The target is a eukaryotic ABM domain-containing protein, possibly a single domain of it: MVYTLTVHLYANEDPESIPRIKAKLIEASRVYKQDKETVDWIVMQDVHDPRAFTIVERFEQESSQKYHLENPYWKTFDPYVVPLLGKPMDLRRHEELDISKEVKVPA

The starting binder is a nanobody (VHH), numbered sequentially along its chain: DVQLVESGGGLVQPGGSLRLSCAYSGSISNIWSMDWYRQAPGKERELVAGIARSFLVGADSTNYADSVKGRFTISRDSAKNTVYLQMNSLKPEDTAVYYCNAVRLSFGGGEDYWGQGTQVTVSS

This is the structural model for those sequences.
């Protein structure tokens, strides 16, 4: 079952934080999408609030996160990004719902 | 501030074992990583082992220098506010001063803290 994390980031008020977060997210996406058992590693900026960013981390299964943790890149990511934020990252964990077969929606 | 105190160093024969301790105190709620470094005479300080929390997956991870993998183990006892480095199969090249390091990350900045070090000597 594909195991998916969403992470919401919000830049602090320093005007340099937005371009720095954006650049770091782009680099991180290119690095992490290459990790073993990583389906995709998507980075996005809100269309209305340029301080708001979202990451979608898609893994083949929950245990696949170990390959992300084994990639030393994450130790360079957190120290760079966390000081640029105005509030804590909001991390949520999901199993992607299987849509391959029709289901009956209850009344 | 964070205060770090290392202990457990000493003189040991090749093949022996030691366990280093790093007691931490103070403003410890925002500590992102706890790491062991070592510095031999005339050499640059190098990372030996670390424990850090990845904000991207919300989980702790350990890592090791290649030279110590399979011989050294880092662990944390949160009830005692102590990080340990279990060193097995010690070799003369492990001789160094070992330092505990803590990195605290916060919004708007980051800080790192160092202990004073503990000497490990591996000799016949």
């Amino acid at each position: 079952m594909v195991y998916t994390l969403t992470v919401h980031l919000y830049a602090n008020e320093d005007p340099e934080s937005i371009p720095r977060i954006k650049a770091k997210l782009i680099e991180a996406s290119r690095v992490y999408k290459q990790d073993k058992e990583t389906v995709d590693w998507i980075v996005m900026q809100d269309v209305h609030d340029p301080r708001a960013f979202t990451i979608v981390e898609r893994f083949e299964q929950e245990s696949s996160q170990k390959y992300h943790l084994e990639n030393p890149y994450w130790k360079t990511f957190d120290p760079y990004v966390v000081p640029l934020l105005g509030k804590p990252m909001d991390l949520r964990r999901h199993e992607e719902l299987d849509i391959s077969k029709e289901v009956k929606v209850p009344a | 501030d964070v205060q770090l105190v290392e202990s457990g160093g000493g003189l040991v024969q090749p093949g022996g074992s030691l366990r280093l301790s790093c007691a931490y105190s103070g403003s410890i709620s925002n500590i992102w990583s706890m790491d062991w470094y070592r510095q031999a005479p005339g050499k640059e300080r190098e990372l030996v082992a670390g424990i850090a929390r990845s904000f991207l997956v919300g989980a702790d991870s350990t890592n090791y220098a290649d030279s110590v993998k399979g011989r050294f183990t880092i662990s944390r006892d949160s009830a005692k506010n102590t990080v340990y480095l279990q060193m097995n199969s010690l070799k003369p090249e492990d001789t160094a001063v070992y330092y505990c390091n803590a990195v605290r990350l916060s919004f708007g900045g980051g800080e790192d803290y160092w202990g004073q070090g503990t000497q490990v000597t591996v000799s016949s």

Every structure and outcome here reflects how a prediction model saw the interface, and none was measured in a lab.

## Round 1: S54V

The first swap replaced S54, in the binder's CDR2, with valine. The serine had rested against W74, a helix residue of the target.

Predicted affinity increased, and this design became the reference, the running best against which the next swap was judged. V54 kept the contact with W74 and also reached target L69. Both have large nonpolar surfaces, which a branched hydrocarbon probably covered better than a small hydroxyl-bearing side chain. The neighboring binder residues shifted too: F55 picked up target L9 and L85, L56 traded target Y32 and H68 for I55, and V57 lost target L5.

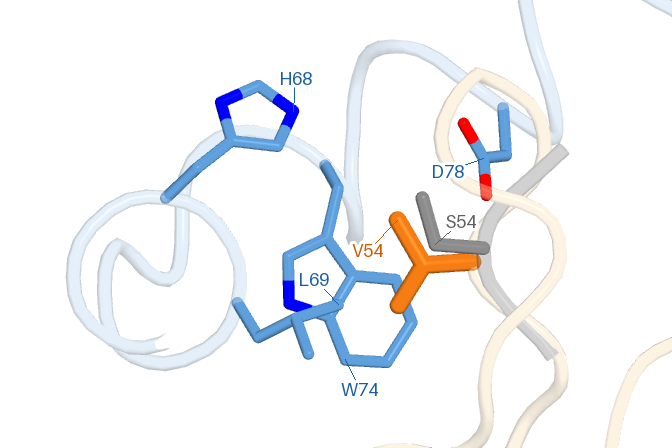
S54V is shown with target H68, L69, W74 and D78, with the old side chain in gray, the new one in orange and target residues in blue, as in all the close-ups. Here and below, any dashes link polar atoms that lie close in one sampled model; the text follows the consensus of the predictions, so the two can differ.

## Round 2: L105F

L105, in the binder's CDR3, lay along a helical stretch of the target, touching D78, P79 and V82. This round exchanged it for phenylalanine.

The swap was predicted to impair binding, so leucine stayed. The variant could not be placed on the target with confidence, which left no reliable new contacts to examine. One possibility is that a broad, rigid ring fitted this helix surface less well than leucine, even though both are hydrophobic.

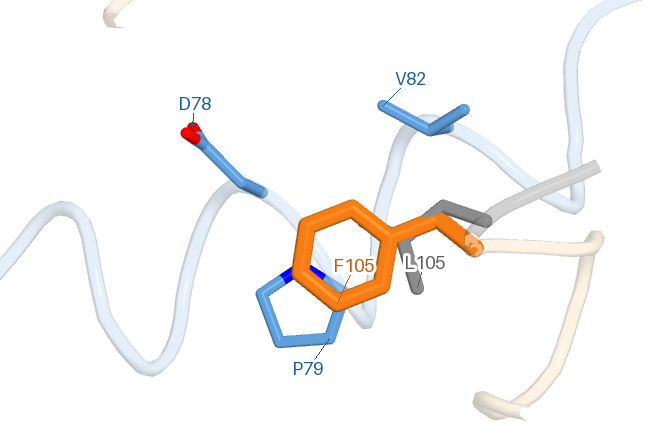
The L105F variant is laid onto the earlier design's pose, beside target D78, P79 and V82.

## Round 3: L56F

Back in CDR2, the binder's L56 was changed to phenylalanine. In the reference, the leucine sat among target W41, I55 and F77.

The predicted effect was positive, and F56 was carried forward. The ring no longer touched W41, but it kept target I55 and F77 and added V7, L9, D78, V81 and M89. These residues outline a largely hydrophobic pocket between the target's strands and a helix, and the larger side chain likely filled it more completely.

Elsewhere, binder G58 showed a backbone hydrogen bond to target R93. Binder F55 lost target L9, and binder W32 lost both its packing and its hydrogen bond with target D78, so the design improved despite giving up a polar contact.

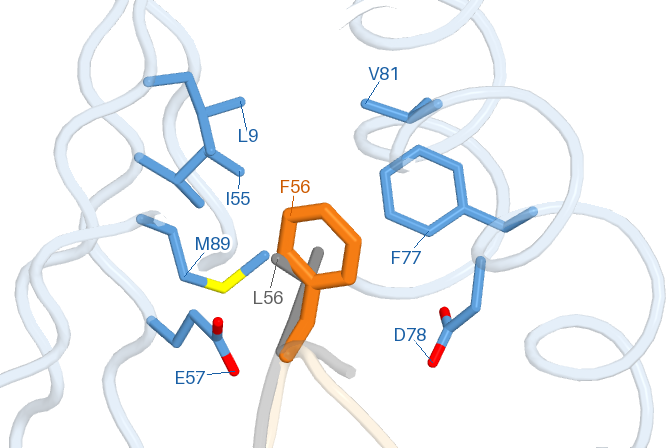
L56F is shown among target L9, I55, E57, F77, D78, V81 and M89.

## Round 4: F55W

Next door, the binder's F55 became tryptophan. The phenylalanine had leaned on target D78, V82 and M89, while its backbone made a hydrogen bond to D78.

This was expected to reduce affinity sharply, and the reference kept F55. No dependable binding arrangement emerged for the variant, so any explanation is tentative. The larger indole may not have fitted between V82 and M89 without displacing the backbone, which also held F56 in its pocket.

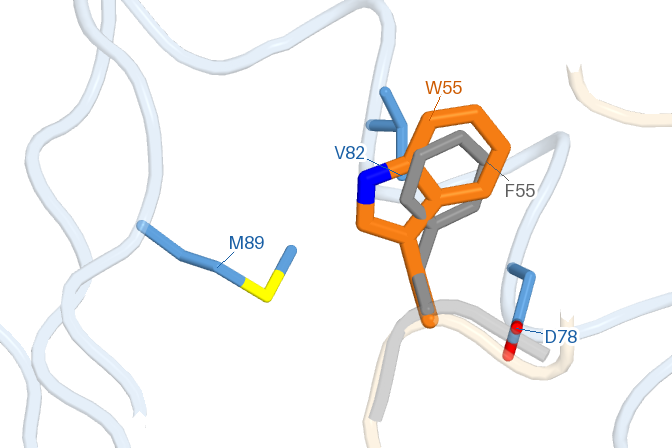
F55W is shown with target D78, V82 and M89.

## Round 5: G58Y

G58, further along the binder's CDR2, met the target through a backbone hydrogen bond to R93. The swap put a tyrosine in its place.

Predicted affinity was essentially unchanged, and glycine was retained. Y58 lay against target M89 and L91, and binder V57 regained target L5, but the hydrogen bond from position 58 to R93 disappeared. The added nonpolar contact may have roughly offset the loss of that bond and of glycine's backbone freedom.

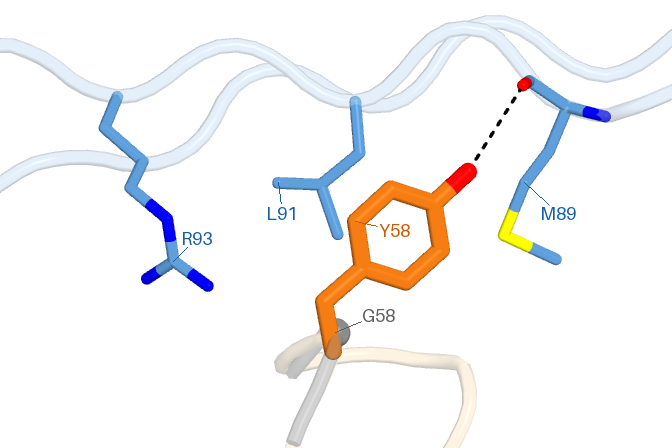
G58Y is shown next to target M89, L91 and R93.

## Round 6: V57I

The binder's V57 touched target H68 and L69 and made its own backbone hydrogen bond to R93. It was replaced by isoleucine, which is one carbon larger.

The model predicted improved binding, making this the new reference. I57 preserved the hydrogen bond and the H68 contact, and it reached target F59 and Q65 in place of L69. Isoleucine branches close to the backbone just as valine does, so it plausibly kept the loop's shape while extending further into the available space.

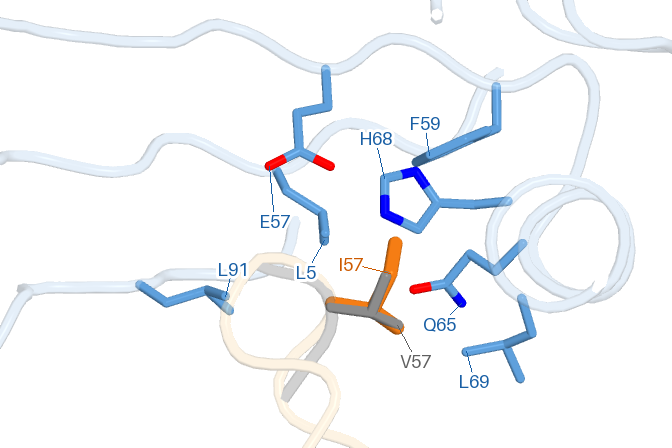
V57I is shown with target L5, E57, F59, Q65, H68, L69 and L91.

## Round 7: F56R

This round put arginine at binder position 56, where phenylalanine had been surrounded by target V7, L9, I55, F77, D78, V81 and M89.

Predicted affinity decreased steeply, and F56 remained. The model found no trustworthy placement for the arginine variant. The target does have acidic residues nearby, E57 and D78, but most of the pocket lining is nonpolar. Stripping water from a charged guanidinium group to bury it there would probably cost more than a salt bridge could repay.

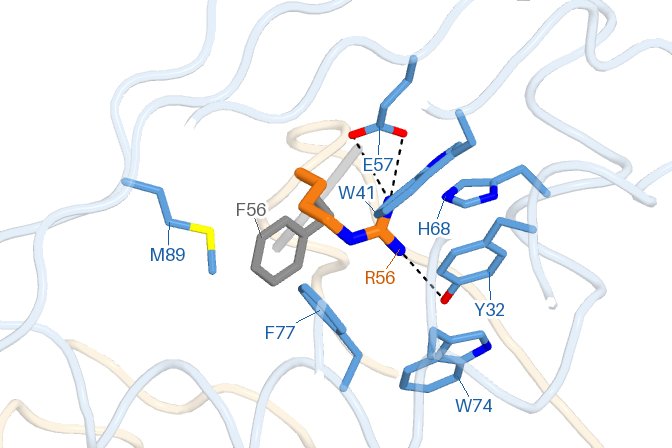
F56R is shown with target Y32, W41, E57, H68, W74, F77 and M89.

## Round 8: S106H

S106, in the binder's CDR3, only grazed target P83. It was swapped for histidine.

The predicted effect was neutral, and the reference stood. H106 made the same marginal contact with P83 and found no new partner. This suggested a position at the rim of the interface, where a side chain stays mostly in solvent.

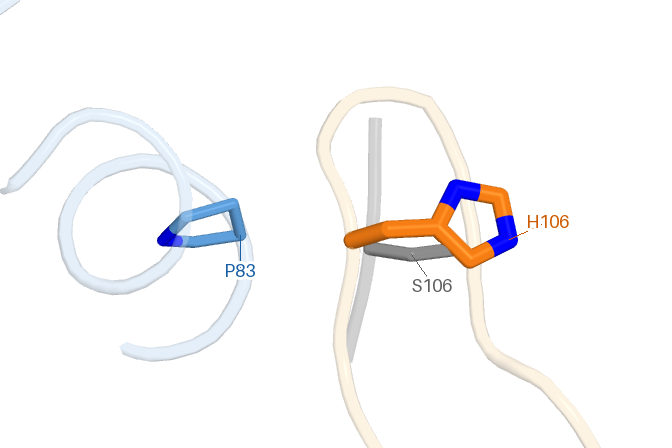
S106H is shown near target P83.

## Round 9: I57Q

Glutamine was tried in place of the binder's I57, which contacted target F59, Q65 and H68 and bonded to R93 through its backbone.

The swap was expected to reduce affinity and was not kept. Q57 held on to the R93 bond, touched H68 and L69, and even formed a new hydrogen bond to H68, but it lost F59 and Q65. An amide already bonds well with water, so the extra hydrogen bond probably earned too little to replace isoleucine's hydrophobic packing.

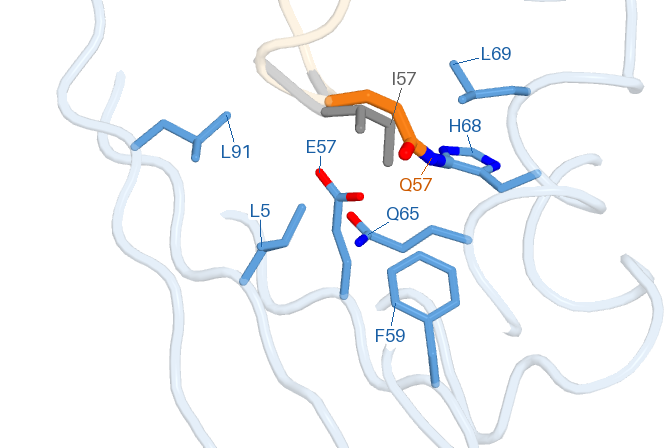
I57Q is shown with target L5, E57, F59, Q65, H68, L69 and L91.

## Round 10: F56M

Binder F56, whose ring spanned the pocket from target V7, L9 and I55 to F77, D78, V81 and M89, was changed to methionine.

Here the predicted effect was negative, leaving the reference as it was. M56 still touched target V7, I55 and F77 and added W41 and E57, but it let go of L9, D78, V81 and M89. Binder F55 picked up target L9 and L85, while binder W32 lost target K75. Methionine, like leucine before it, could occupy the pocket, yet neither did as well as phenylalanine. The pocket seemed to favor the breadth and rigidity of a ring as well as hydrophobicity.

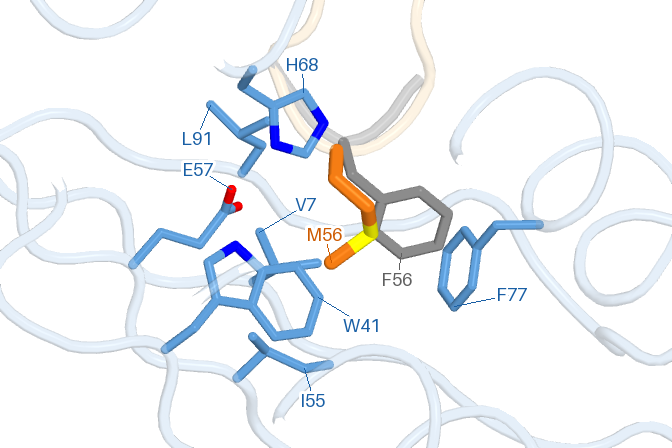
F56M is shown among target V7, W41, I55, E57, H68, F77 and L91.

## Round 11: S106F

The binder's S106, with its faint contact to target P83, was this time replaced by phenylalanine.

No appreciable change in affinity was predicted, so serine stayed. F106 merely brushed target P79 and P83. Serine, histidine and phenylalanine differ widely in size and polarity, and their similar outcomes implied that this side chain had little to do with the interface.

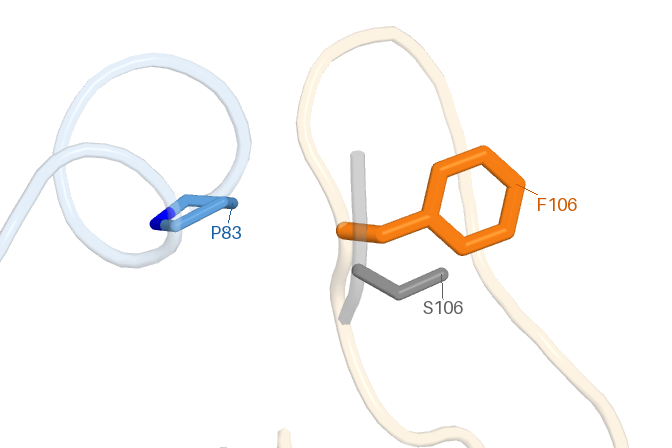
S106F is shown near target P83.

## Round 12: W32I

In CDR1, the binder's W32 covered target W74, K75 and P79. This swap reduced it to isoleucine.

Binding was predicted to be impaired, and tryptophan was retained. I32 lost W74 and K75 and was left just skimming P79. A wide indole can lie across aromatic, proline and lysine side chains at once, and isoleucine was probably too short to bridge the gap to that surface.

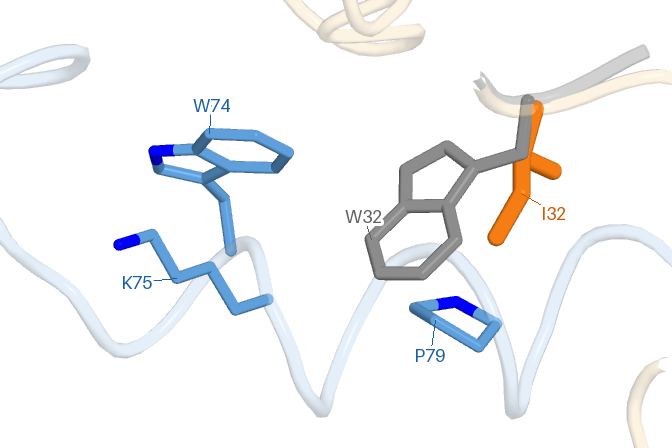
W32I is shown with target W74, K75 and P79.

## Round 13: V54D

Binder V54, carried since the first round and in contact with target L69 and W74, was exchanged for aspartate.

The predicted effect was strongly negative, so V54 stayed. D54 still touched L69 and W74 and gained a hydrogen bond to target H68, but it brought a negative charge close to target D78. Repulsion, together with the cost of placing a carboxylate against nonpolar residues, would explain why it fared so poorly where neutral serine was tolerated and valine was favored.

The rest of the binder's loop also moved. F55 lost its packing against target D78, F56 traded target V7 for V82, and I57 traded target F59 for L5.

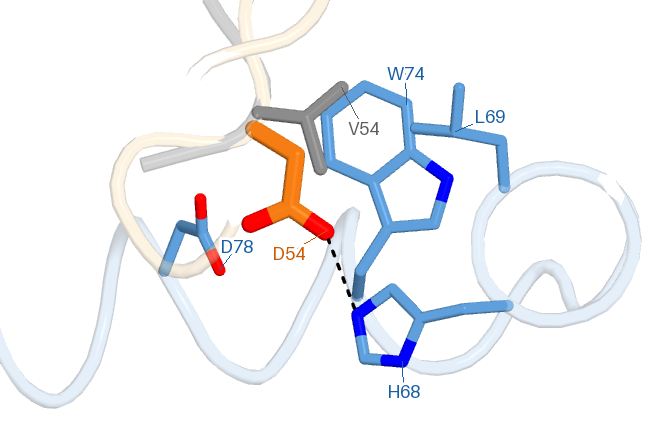
V54D is shown with target H68, L69, W74 and D78.

## Round 14: L105Q

By this point the binder's L105 rested on target P79, V82 and P83. The swap substituted glutamine, which is similar in size but polar.

A large decrease in affinity was predicted, and the swap was dropped. Q105 kept only P79, while binder W32 gained target D78 and lost K75. Proline and valine side chains offer an amide no hydrogen-bonding partners, which likely made glutamine a poor match. Taken with the phenylalanine result, this pointed to a patch that needed both nonpolar character and a suitable shape.

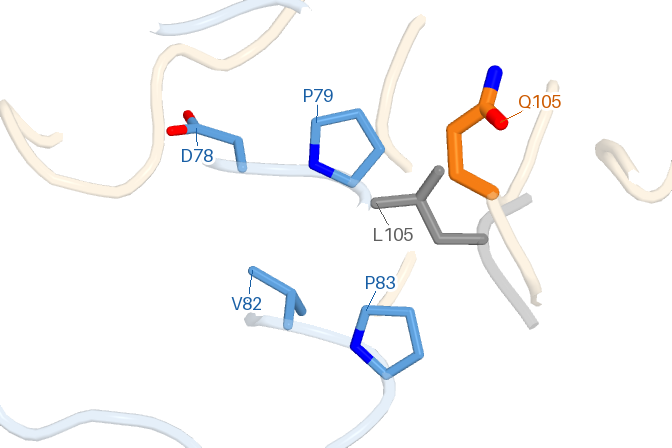
L105Q is shown with target D78, P79, V82 and P83.

## Round 15: F55I

Isoleucine replaced the binder's F55, which touched target D78, V82 and M89 and made a backbone hydrogen bond to D78.

This swap was predicted to impair binding severely, and the reference was unchanged. I55 in the binder kept all the same target partners, including the hydrogen bond, so the contacts did not explain the result. A flat ring may cover those residues more closely than a branched chain does. With tryptophan also strongly disfavored, the position appeared to be selective for phenylalanine's size and shape.

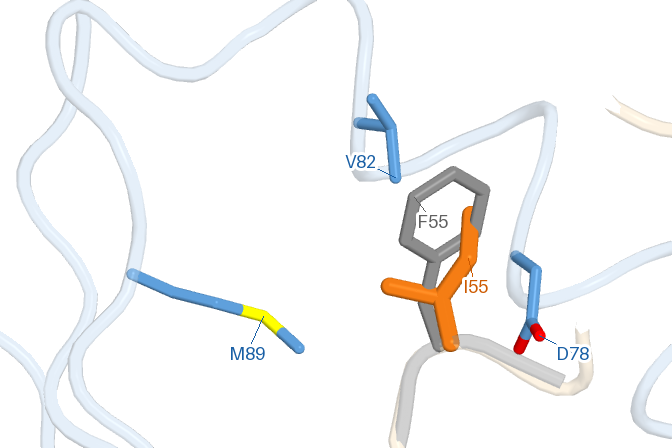
F55I is shown with target D78, V82 and M89.

## Round 16: S29W

S29, in the binder's CDR1, had no consistent contact with the target. It was changed to tryptophan.

The swap was expected to enhance affinity, and the variant became the reference. W29 reached a target loop, settling against L85, K87 and P88, while binder I57 gained target L5 and lost Q65. The indole was probably large enough to cross a gap that serine could not, burying leucine, proline and the hydrocarbon part of a lysine.

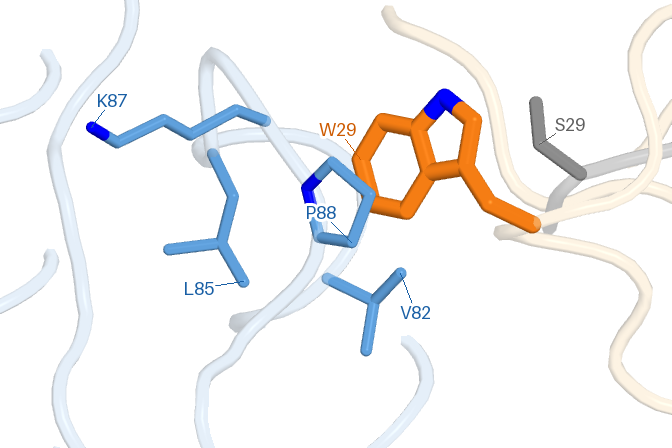
S29W is shown with target V82, L85, K87 and P88.

## Round 17: G110A

G110, in the binder's CDR3, likewise made no steady contact with the target. Swapping it for alanine added a methyl group.

Predicted affinity rose, and A110 was kept. The alanine did not engage the target either, although binder F107 gained a contact with target D14. The effect was therefore probably indirect. Alanine allows fewer backbone conformations than glycine and may have steadied CDR3, but the contacts alone could not establish that.

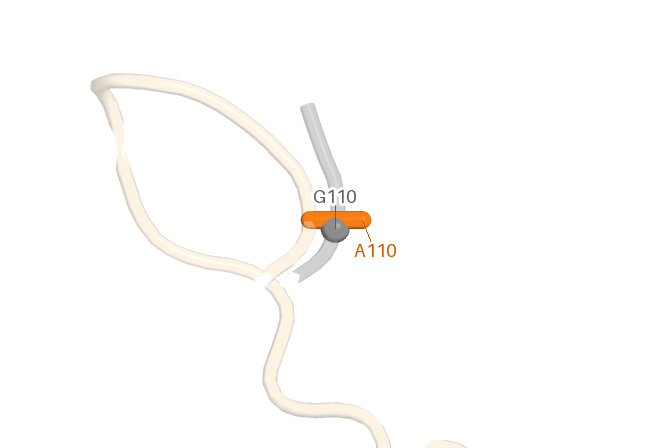
G110A is shown on its own, with no target residue close enough to be drawn.

## The resulting design

The best design overall combined S29W, S54V, L56F, V57I and G110A. It had a confidently modelled interface and was predicted to bind far better than the starting nanobody.

Its sequence was: DVQLVESGGGLVQPGGSLRLSCAYSGSIWNIWSMDWYRQAPGKERELVAGIARVFFIGADSTNYADSVKGRFTISRDSAKNTVYLQMNSLKPEDTAVYYCNAVRLSFGGAEDYWGQGTQVTVSS

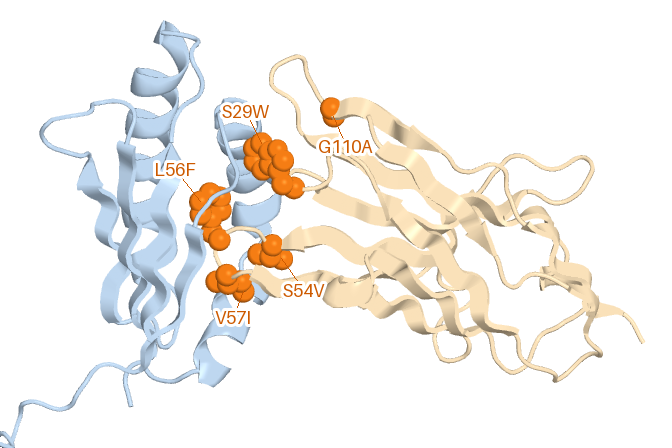
The whole final complex is shown with the target in pale blue, the binder in pale orange and the side chains that differ from the start as orange spheres.

## What the predictions favored

The predictions favored a run of hydrophobic residues in the binder's CDR2. Phenylalanine suited position 56, in the pocket around target V7, L9, I55, F77, V81 and M89, and also position 55, against target D78, V82 and M89. Branched aliphatic residues flanked them, with V54 on target L69 and W74, and I57 finishing against target L5, F59, H68 and L69. Backbone hydrogen bonds ran from binder F55 to target D78, and from binder I57 and G58 to target R93.

Around that core, the model preferred tryptophans in CDR1, with W29 on the target's L85, K87 and P88 and W32 on its W74, K75 and P79. In CDR3 it favored leucine at 105, against target P79, V82 and P83, and alanine over glycine at 110. Binder F107 was never varied, but it ended up beside target N12, D14 and L84, having started on the patch that W29 came to occupy.

The swaps to avoid, by these predictions, were charges at binder positions 54 and 56 and polar replacements at 57 and 105. A new hydrogen bond did not rescue either D54 or Q57. Hydrophobicity alone was also insufficient, since larger rings at 55 and 105 and smaller side chains at 32, 55 and 56 all did worse, and added bulk at 58 and 106 made little difference. The favored side chains were nonpolar ones matched in size and shape to the target surface they faced.